The target is a DUF4367 domain-containing protein from Planococcus.

Target sequence: MEYIIERNSSTRTDDKATDVQAAGLKEYVNYNVNEEGYKLHSIIPIPNGDHLVVLEPDNSIAYNIYYYDNDSGKMILEFETADMLEQLKLIKETDEVIIENSEGIFECKYVKSRINIFDSGSIISEVLDVFLTVNKVE

Starting binder sequence: SISLARLLRNAYDLVVNYLRRYFEGTSPDRDLSPEAAIEKGASILRKLSRKAVKKFLADQARNQ

Predicted starting complex, target first:
């Protein structure tokens, strides 16, 4: 994901209210922070009364989790999470995990997990591998 | 200053070495199917490449 730099402009004569403009800015920032994986870097006032909104991608909270069929070693699912331990705890403590995909419906149970650290010298990616028993129901 | 090309090259080399170790049988991921190992390698490369661009852009902003 890239930085977002967006000019928030005020309509001089047709500016309905400062509160309406502020609410719109708040909604824009909150959407990108909560739903798109950004964090607010800065809001920079500029001389004409406009603001520059700078949103920085929040990669510091995203971890990759891979789910595998323990018997075949096939990848079932890949996703990102902000809380790797919460996800692992949920999977380990749940009696039955149901996965539905284009191949069918699968009943799964936790077997084991492994952490891999990929260090390219300047950039590090930590991943969690989770292995499940997988039984096709349909 | 940080070179984007070097960051991307390092990410590429890491993933190539990961896949080489997998196919040589010396990887801790040897219990993965070949398709899963390739998919994992591709996913790791995408993530490292994104981080490389991000690190490069952050460095440029700091130098400007």
């Amino acid at each position: 994901m890239e930085y977002i730099i967006e000019r928030n402009s005020s309509t001089r004569t047709d500016d309905k209210a400062t509160d309406v403009q502020a609410a719109g800015l708040k909604e824009y920032v909150n959407y990108n922070v909560n739903e798109e994986g950004y964090k607010l870097h800065s809001i920079i006032p500029i001389p004409n009364g406009d603001h520059l909104v700078v949103l920085e991608p929040d990669n510091s909270i995203a971890y990759n989790i891979y789910y595998y069929d323990n018997d075949s070693g096939k990848m079932i699912l890949e996703f990102e999470t902000a809380d790797m331990l919460e996800q692992l705890k949920l999977i380990k403590e749940t009696d039955e995990v149901i996965i539905e995909n284009s191949e069918g419906i699968f009943e799964c149970k936790y077997v084991k997990s492994r952490i891999n650290i990929f260090d390219s010298g300047s950039i590090i990616s930590e991943v969690l591998d989770v292995f499940l028993t997988v039984n096709k129901v349909e | 200053s940080i070179s984007l090309a070097r960051l991307l090259r390092n990410a590429y080399d890491l993933v190539v070495n990961y896949l080489r170790r997998y196919f040589e049988g010396t990887s801790p991921d040897r219990d993965l199917s070949p398709e899963a190992a390739i998919e994992k390698g591709a996913s790791i490369l995408r993530k490292l490449s994104r981080k490389a661009v991000k690190k490069f852009l952050a460095d440029q902003a700091r130098n400007q």

Every structure and outcome here is computed, and none is an experimental finding.

## Design 1

We begin with Lys47Leu, in the binder's second helix. The lysine hydrogen-bonds to the target's Asn64 and the backbone of Ala62. The predicted verdict is strongly stabilizing for binding, making this the best design so far. Leucine rests against target Ser125, which trades its contact with binder Leu48 for a hydrogen bond to binder Lys51. A compact nonpolar side chain probably suits this spot because it needn't shed tightly held water, as lysine must.

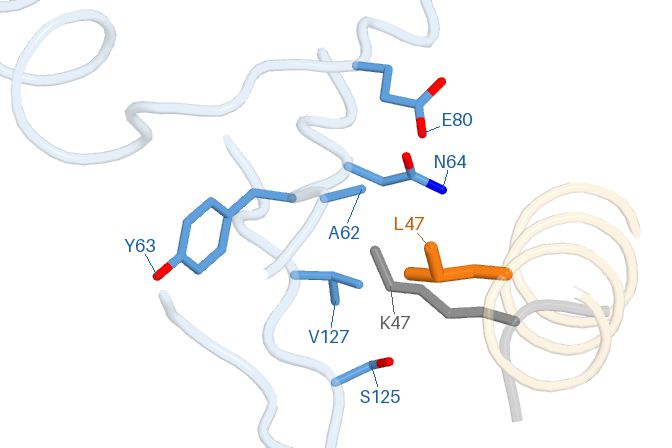
Lys47Leu near target Ala62, Asn64 and Ser125, with the old side chain gray, the new orange and target residues blue. Only one of the repeated predictions is pictured each time, with dashes for its possible hydrogen bonds; a bond that most other predictions lack is treated as absent in the text.

## Design 2

Consider Lys40Gln, also in helix two. Lys40 lies against the target's Tyr66 and Phe118, hydrogen-bonds to Asn116 and forms a salt bridge with Asp129. Predicted binding falls sharply, so we keep the lysine. The variant finds no reliable placement on the target. Glutamine is shorter and neutral, and losing the salt bridge is a plausible cause.

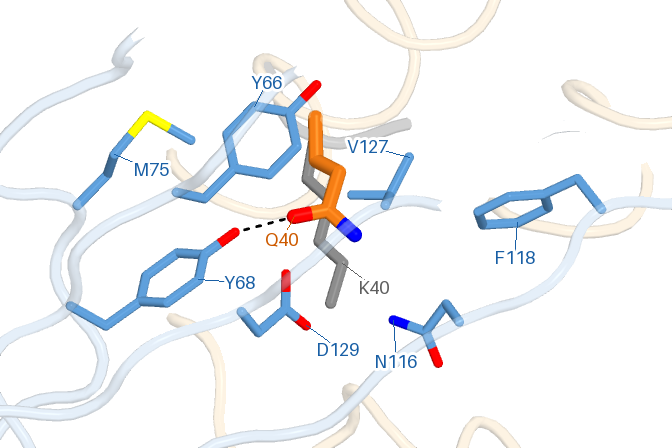
Lys40Gln with target Tyr66, Asn116, Phe118 and Asp129.

## Design 3

Next comes Leu14Thr + Tyr18Trp + Asp29Phe. In helix one, Leu14 touches target residues 118 to 120, and Tyr18 touches Phe118. Asp29, in the connecting loop, pairs with target Arg114 but sits near the like-charged Asp129.

The modelled interface binds better, and all three carry forward. Thr14 and Trp18 both meet Phe118, Phe29 lies against Arg114 and Asn116, and binder Ile44 picks up target Tyr66 and Val127. Swapping mixed electrostatics for packing may help, though we can't separate the three contributions.

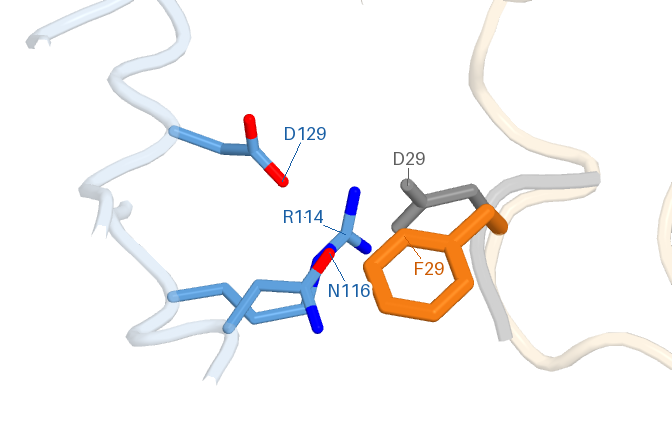
Asp29Phe with target Arg114, Asn116 and Asp129.

## Design 4

Now take Glu35Gln + Lys40Gln + Lys54Tyr, all in helix two. Glu35 has no lasting contact, while Lys40 and Lys54 form salt bridges with the target's Asp129 and Asp58. The computed verdict is strongly destabilizing, and we keep none of them. No dependable bound structure emerges. Lys40Gln did that alone, so we learn little about its companions.

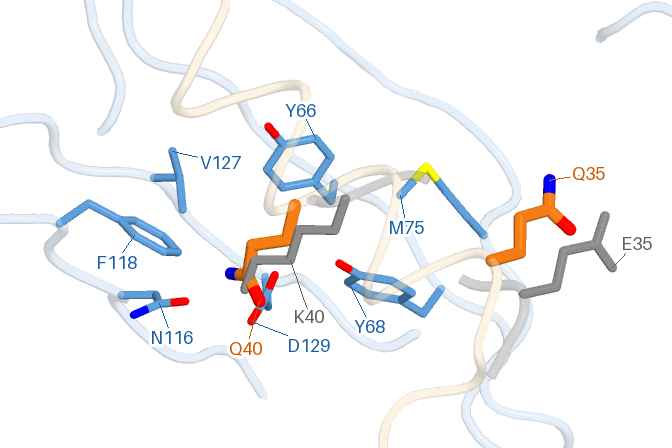
Lys40Gln and Glu35Gln, laid onto the earlier design's pose, with target Tyr66, Phe118 and Asp129.

## Design 5

Consider Asn10Asp + Ile44Val + Lys55Leu. Asn10, in helix one, touches target Ser120. In helix two, Ile44 meets target Tyr66, Phe118 and Val127, and Lys55 meets Ser122 and Ile123.

Predicted binding improves, and this becomes the best design so far. Asp10 only grazes Ser120, Val44 keeps both aromatic partners but loses Val127, and Leu55 keeps the lysine's neighbors. Leucine is a natural partner for nonpolar Ile123, but the contacts don't single out a cause.

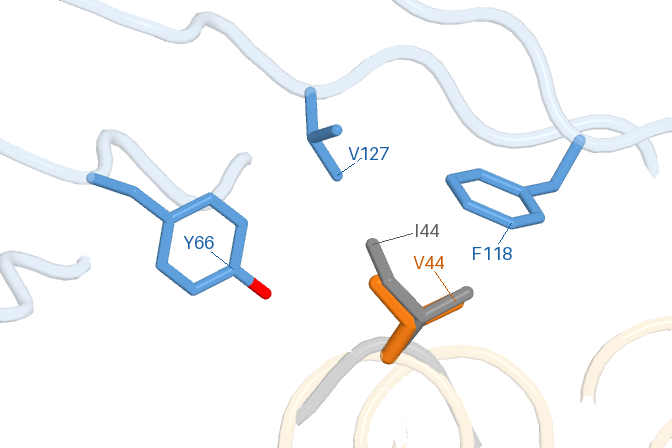
Ile44Val with target Tyr66, Phe118 and Val127.

## Design 6

We turn to Trp18Tyr + Glu39Lys + Leu55Lys. Trp18 touches the target's Phe118, Glu39 in helix two touches Met75, and Leu55 touches Ser122 and Ile123. The interface is expected to bind worse, so we stay with design 5. Tyr18 and Lys39 keep those partners, while Lys55 loses Ser122. The smaller ring, the reversed charge or the lost leucine could each be responsible.

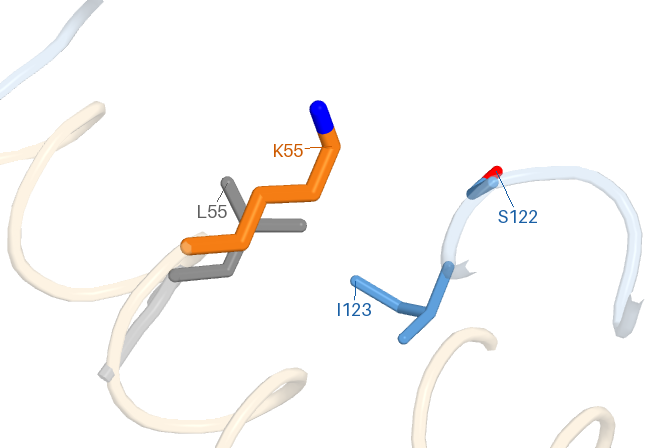
Leu55Lys with target Ser122 and Ile123.

## Design 7

Here the change is Phe29Met + Leu32Lys + Leu47Gly. In the loop, Phe29 covers target Arg114 and Asn116, and Leu32 lies against Tyr68 and Phe131. Leu47 now touches Asn64 and Ser125. The predicted verdict is strongly destabilizing, and we discard the set.

Met29 keeps its partners. Lys32 gives up Phe131 and pairs with Asp129, but approaches positive Arg114. Gly47 makes no lasting contact, and binder Arg46 loses its salt bridge to target Glu78. Lost nonpolar packing may contribute, as may glycine's tendency to loosen a helix.

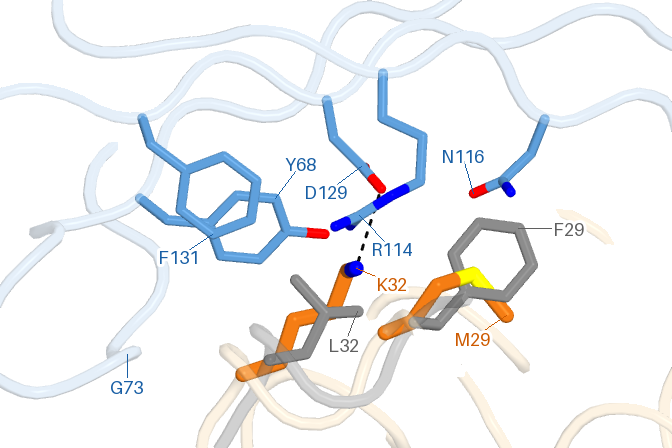
Leu32Lys and Phe29Met with target Tyr68, Arg114, Asp129 and Phe131.

## Design 8

Consider Lys40Glu + Lys51Leu + Lys54Tyr, along helix two. Lys40 pairs with target Asp129, Lys51 touches Ile123 and hydrogen-bonds to Ser125, and Lys54 just brushes Ser60. Modelled binding is much weaker, and all three lysines stay. The variant has no trustworthy docked position. Glutamate would put a negative charge beside Asp129, a likely problem, though the other replacements may add to it.

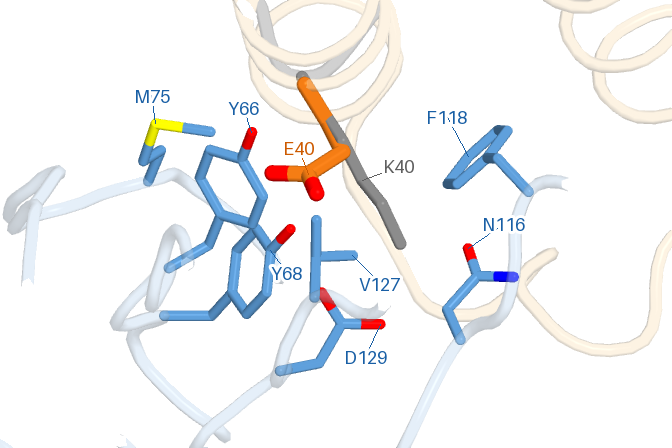
Lys40Glu, laid onto the earlier design's pose, with target Tyr66, Asn116, Phe118 and Asp129.

## Design 9

With Leu32Phe, we replace the loop residue that meets the target's Tyr68 and Phe131. The computed interface binds worse, so leucine remains. Phenylalanine keeps Tyr68 but touches Gly73 instead of Phe131, and binder Ala36 loses target Met75. Both side chains are nonpolar, so shape probably matters here, with branched leucine fitting better than a flat ring.

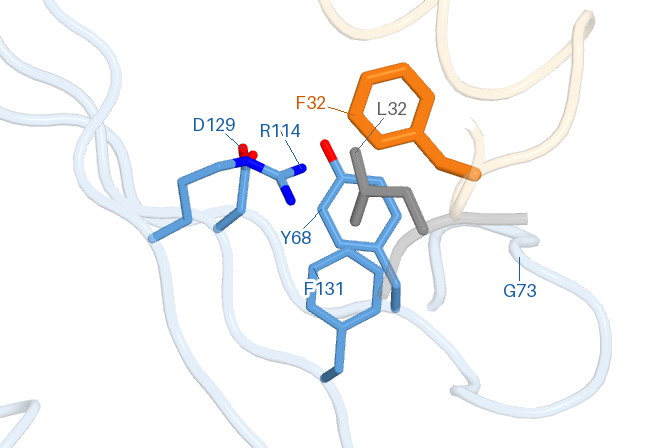
Leu32Phe with target Tyr68, Gly73 and Phe131.

## Design 10

Now we try Lys40Met. The lysine's chain lies along target Tyr66 and Phe118, and its tip engages Asn116 and Asp129, close to Arg114. The predicted verdict is strongly destabilizing, and Lys40 stays. Methionine preserves the aromatic packing but loses the hydrogen bond and salt bridge. Together with glutamine and glutamate, this suggests that the charged tip is what counts, even with an arginine nearby.

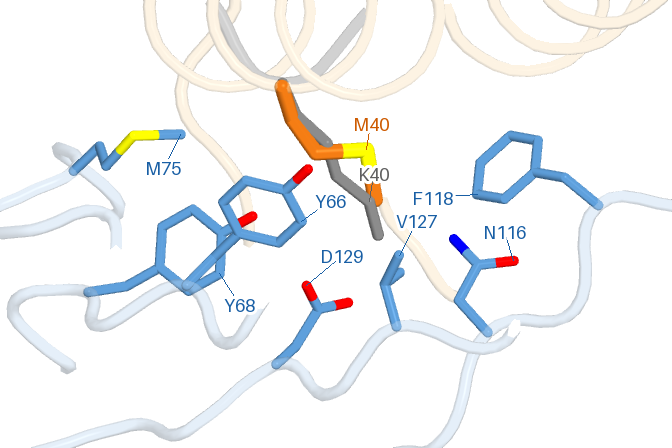
Lys40Met, with the old binder laid onto the new pose, beside target Tyr66, Asn116, Phe118 and Asp129.

## Design 11

Consider Asp10Gln, where the aspartate only skims the target's Ser120. Predicted binding stays about the same, and we keep Asp10. Glutamine settles against Ser120 and hydrogen-bonds to Ser122. Such a bond probably just replaces one with water, so an added contact needn't be a gain.

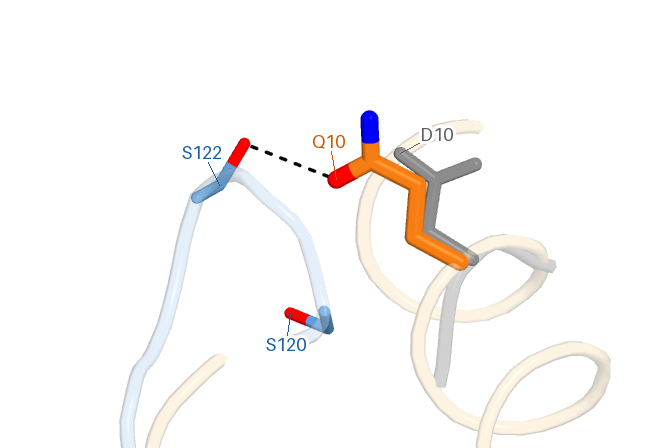
Asp10Gln, with the old binder laid onto the new pose, beside target Ser120 and Ser122.

## Design 12

Next is Ser43Thr, in helix two. The serine touches target Tyr66 and hydrogen-bonds to Asn64, Tyr66 and Glu78. The modelled interface binds worse, so serine stays. Of those bonds, threonine keeps only the one to Tyr66. Binder Val44 also loses Tyr66, and Arg46 loses Glu78. The extra methyl group seems to crowd a closely fitted polar site.

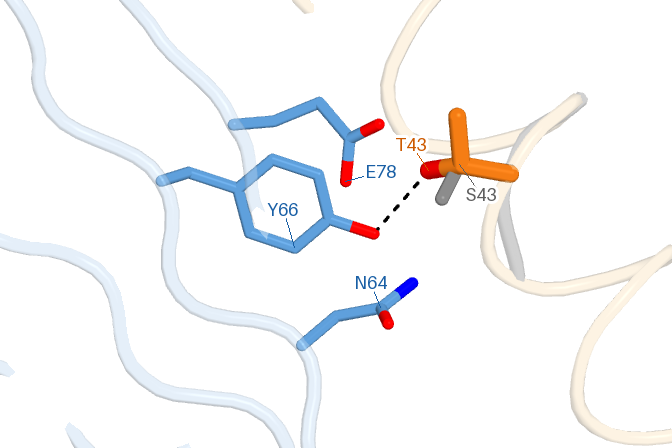
Ser43Thr, with the old binder laid onto the new pose, beside target Asn64, Tyr66 and Glu78.

## Design 13

Thr14Leu restores a starting residue, replacing a threonine that touches the target's Phe118 and Ser120. The computed verdict is roughly neutral, and we retain Thr14. Leucine keeps both contacts and adds Asp119. The position apparently accepts either, suggesting that design 3 owed its predicted gain to Trp18, Phe29 or both.

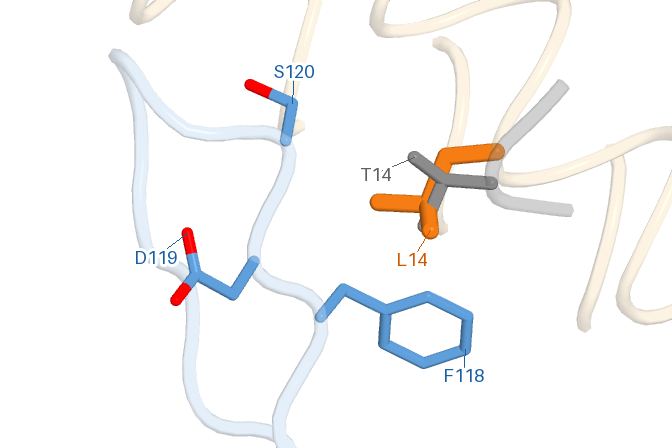
Thr14Leu with target Phe118, Asp119 and Ser120.

## Design 14

Consider Phe29Pro + Arg50Lys + Leu55Ile. Phe29 rests on target Arg114 and Asn116, Arg50 in helix two forms a salt bridge with Glu80, and Leu55 meets Ser122 and Ile123. Predicted binding worsens, and none carries forward. Pro29 has no persistent contact, Lys50 hardly reaches Glu80, and Ile55 loses Ser122. Each gives something up, so we can't assign the cost to one.

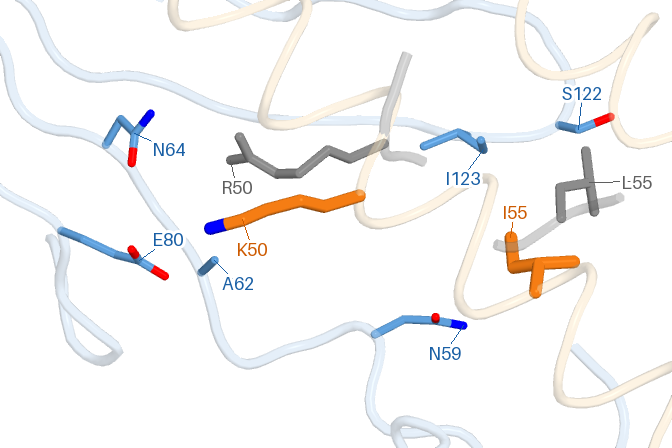
Arg50Lys and Leu55Ile with target Glu80, Ser122 and Ile123.

## Design 15

Now Leu47Phe replaces the leucine that lies against the target's Asn64 and Ser125. The interface is expected to bind worse, and we keep leucine. The ring touches Ala62 and Asn64 but leaves Ser125, which also loses its hydrogen bond to binder Lys51. Alongside lysine and glycine, this points to a site suited to a medium-sized nonpolar side chain.

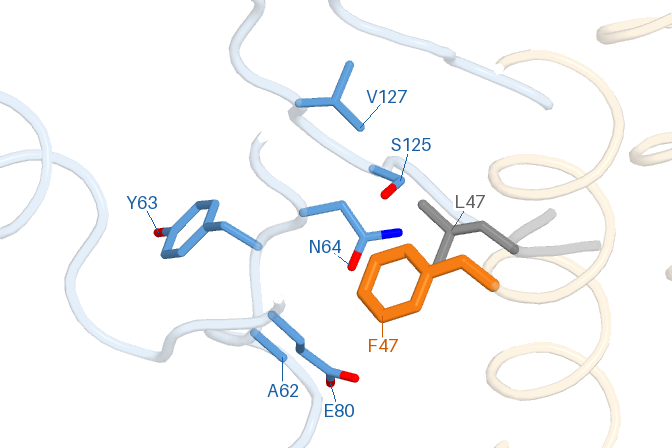
Leu47Phe with target Ala62, Asn64 and Ser125.

## Design 16

Take Leu7Asn + Phe29Pro + Arg50Ile. Leu7, in helix one, grazes target Ser122, Phe29 covers Arg114 and Asn116, and Arg50 pairs with Glu80. The predicted verdict is strongly destabilizing, so we set these aside.

Asn7 hydrogen-bonds to Ser122, but Pro29 keeps only Arg114 and Ile50 loses the salt bridge. Elsewhere, binder Ser33 loses a hydrogen bond to target Gly73, Lys40 loses Phe118, and Leu47 loses Ser125. The binder may sit differently overall, though no single replacement is isolated.

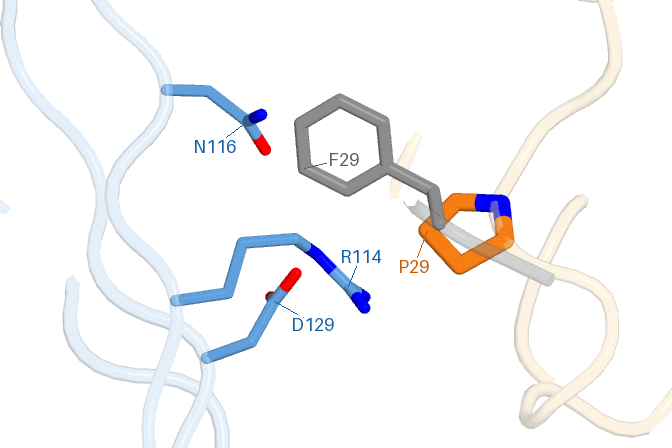
Phe29Pro with target Arg114, Asn116 and Asp129.

## What this target wants

The best design overall is design 5, predicted to bind far better than the start. It carries Asn10Asp + Leu14Thr + Tyr18Trp + Asp29Phe + Ile44Val + Lys47Leu + Lys55Leu.

Final binder sequence: SISLARLLRDAYDTVVNWLRRYFEGTSPFRDLSPEAAIEKGASVLRLLSRKAVKLFLADQARNQ

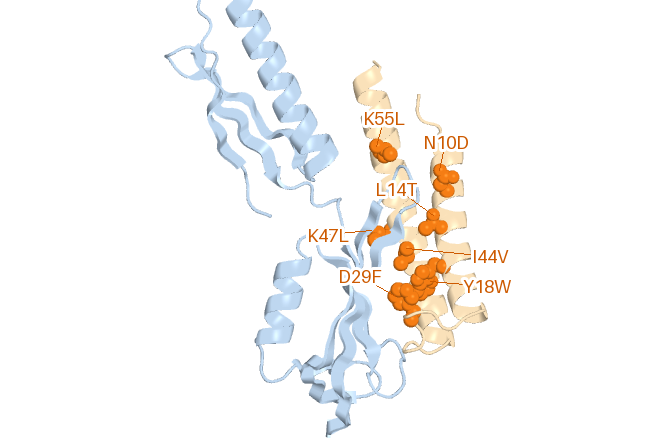
The final complex, with the target pale blue, the binder pale orange and side chains that differ from the start as orange spheres.

The predictions favor a binder that lays its second helix across the target's strands. Lys40 supplies a positive charge for target Asp129, and Ser43 a small hydroxyl for Asn64, Tyr66 and Glu78. Leucine is preferred at binder position 47, beside target Ser125, and at 32, against Tyr68 and Phe131.

With less certainty, since they changed only in groups, the predictions favor binder Trp18 and Val44 against target Phe118, Phe29 over Arg114, Arg50 reaching Glu80, and Leu55 beside Ile123. The salt bridges from binder Asp31 to target Lys112 and Arg114, and from Arg46 to Glu78, remain untested directly. Binder positions 10 and 14 look tolerant.

The predictions argue most strongly against removing the charge at binder position 40, and also against phenylalanine at 32 or 47 and threonine at 43. Proline at 29 and glycine at 47 are suspect too, though neither was tried alone.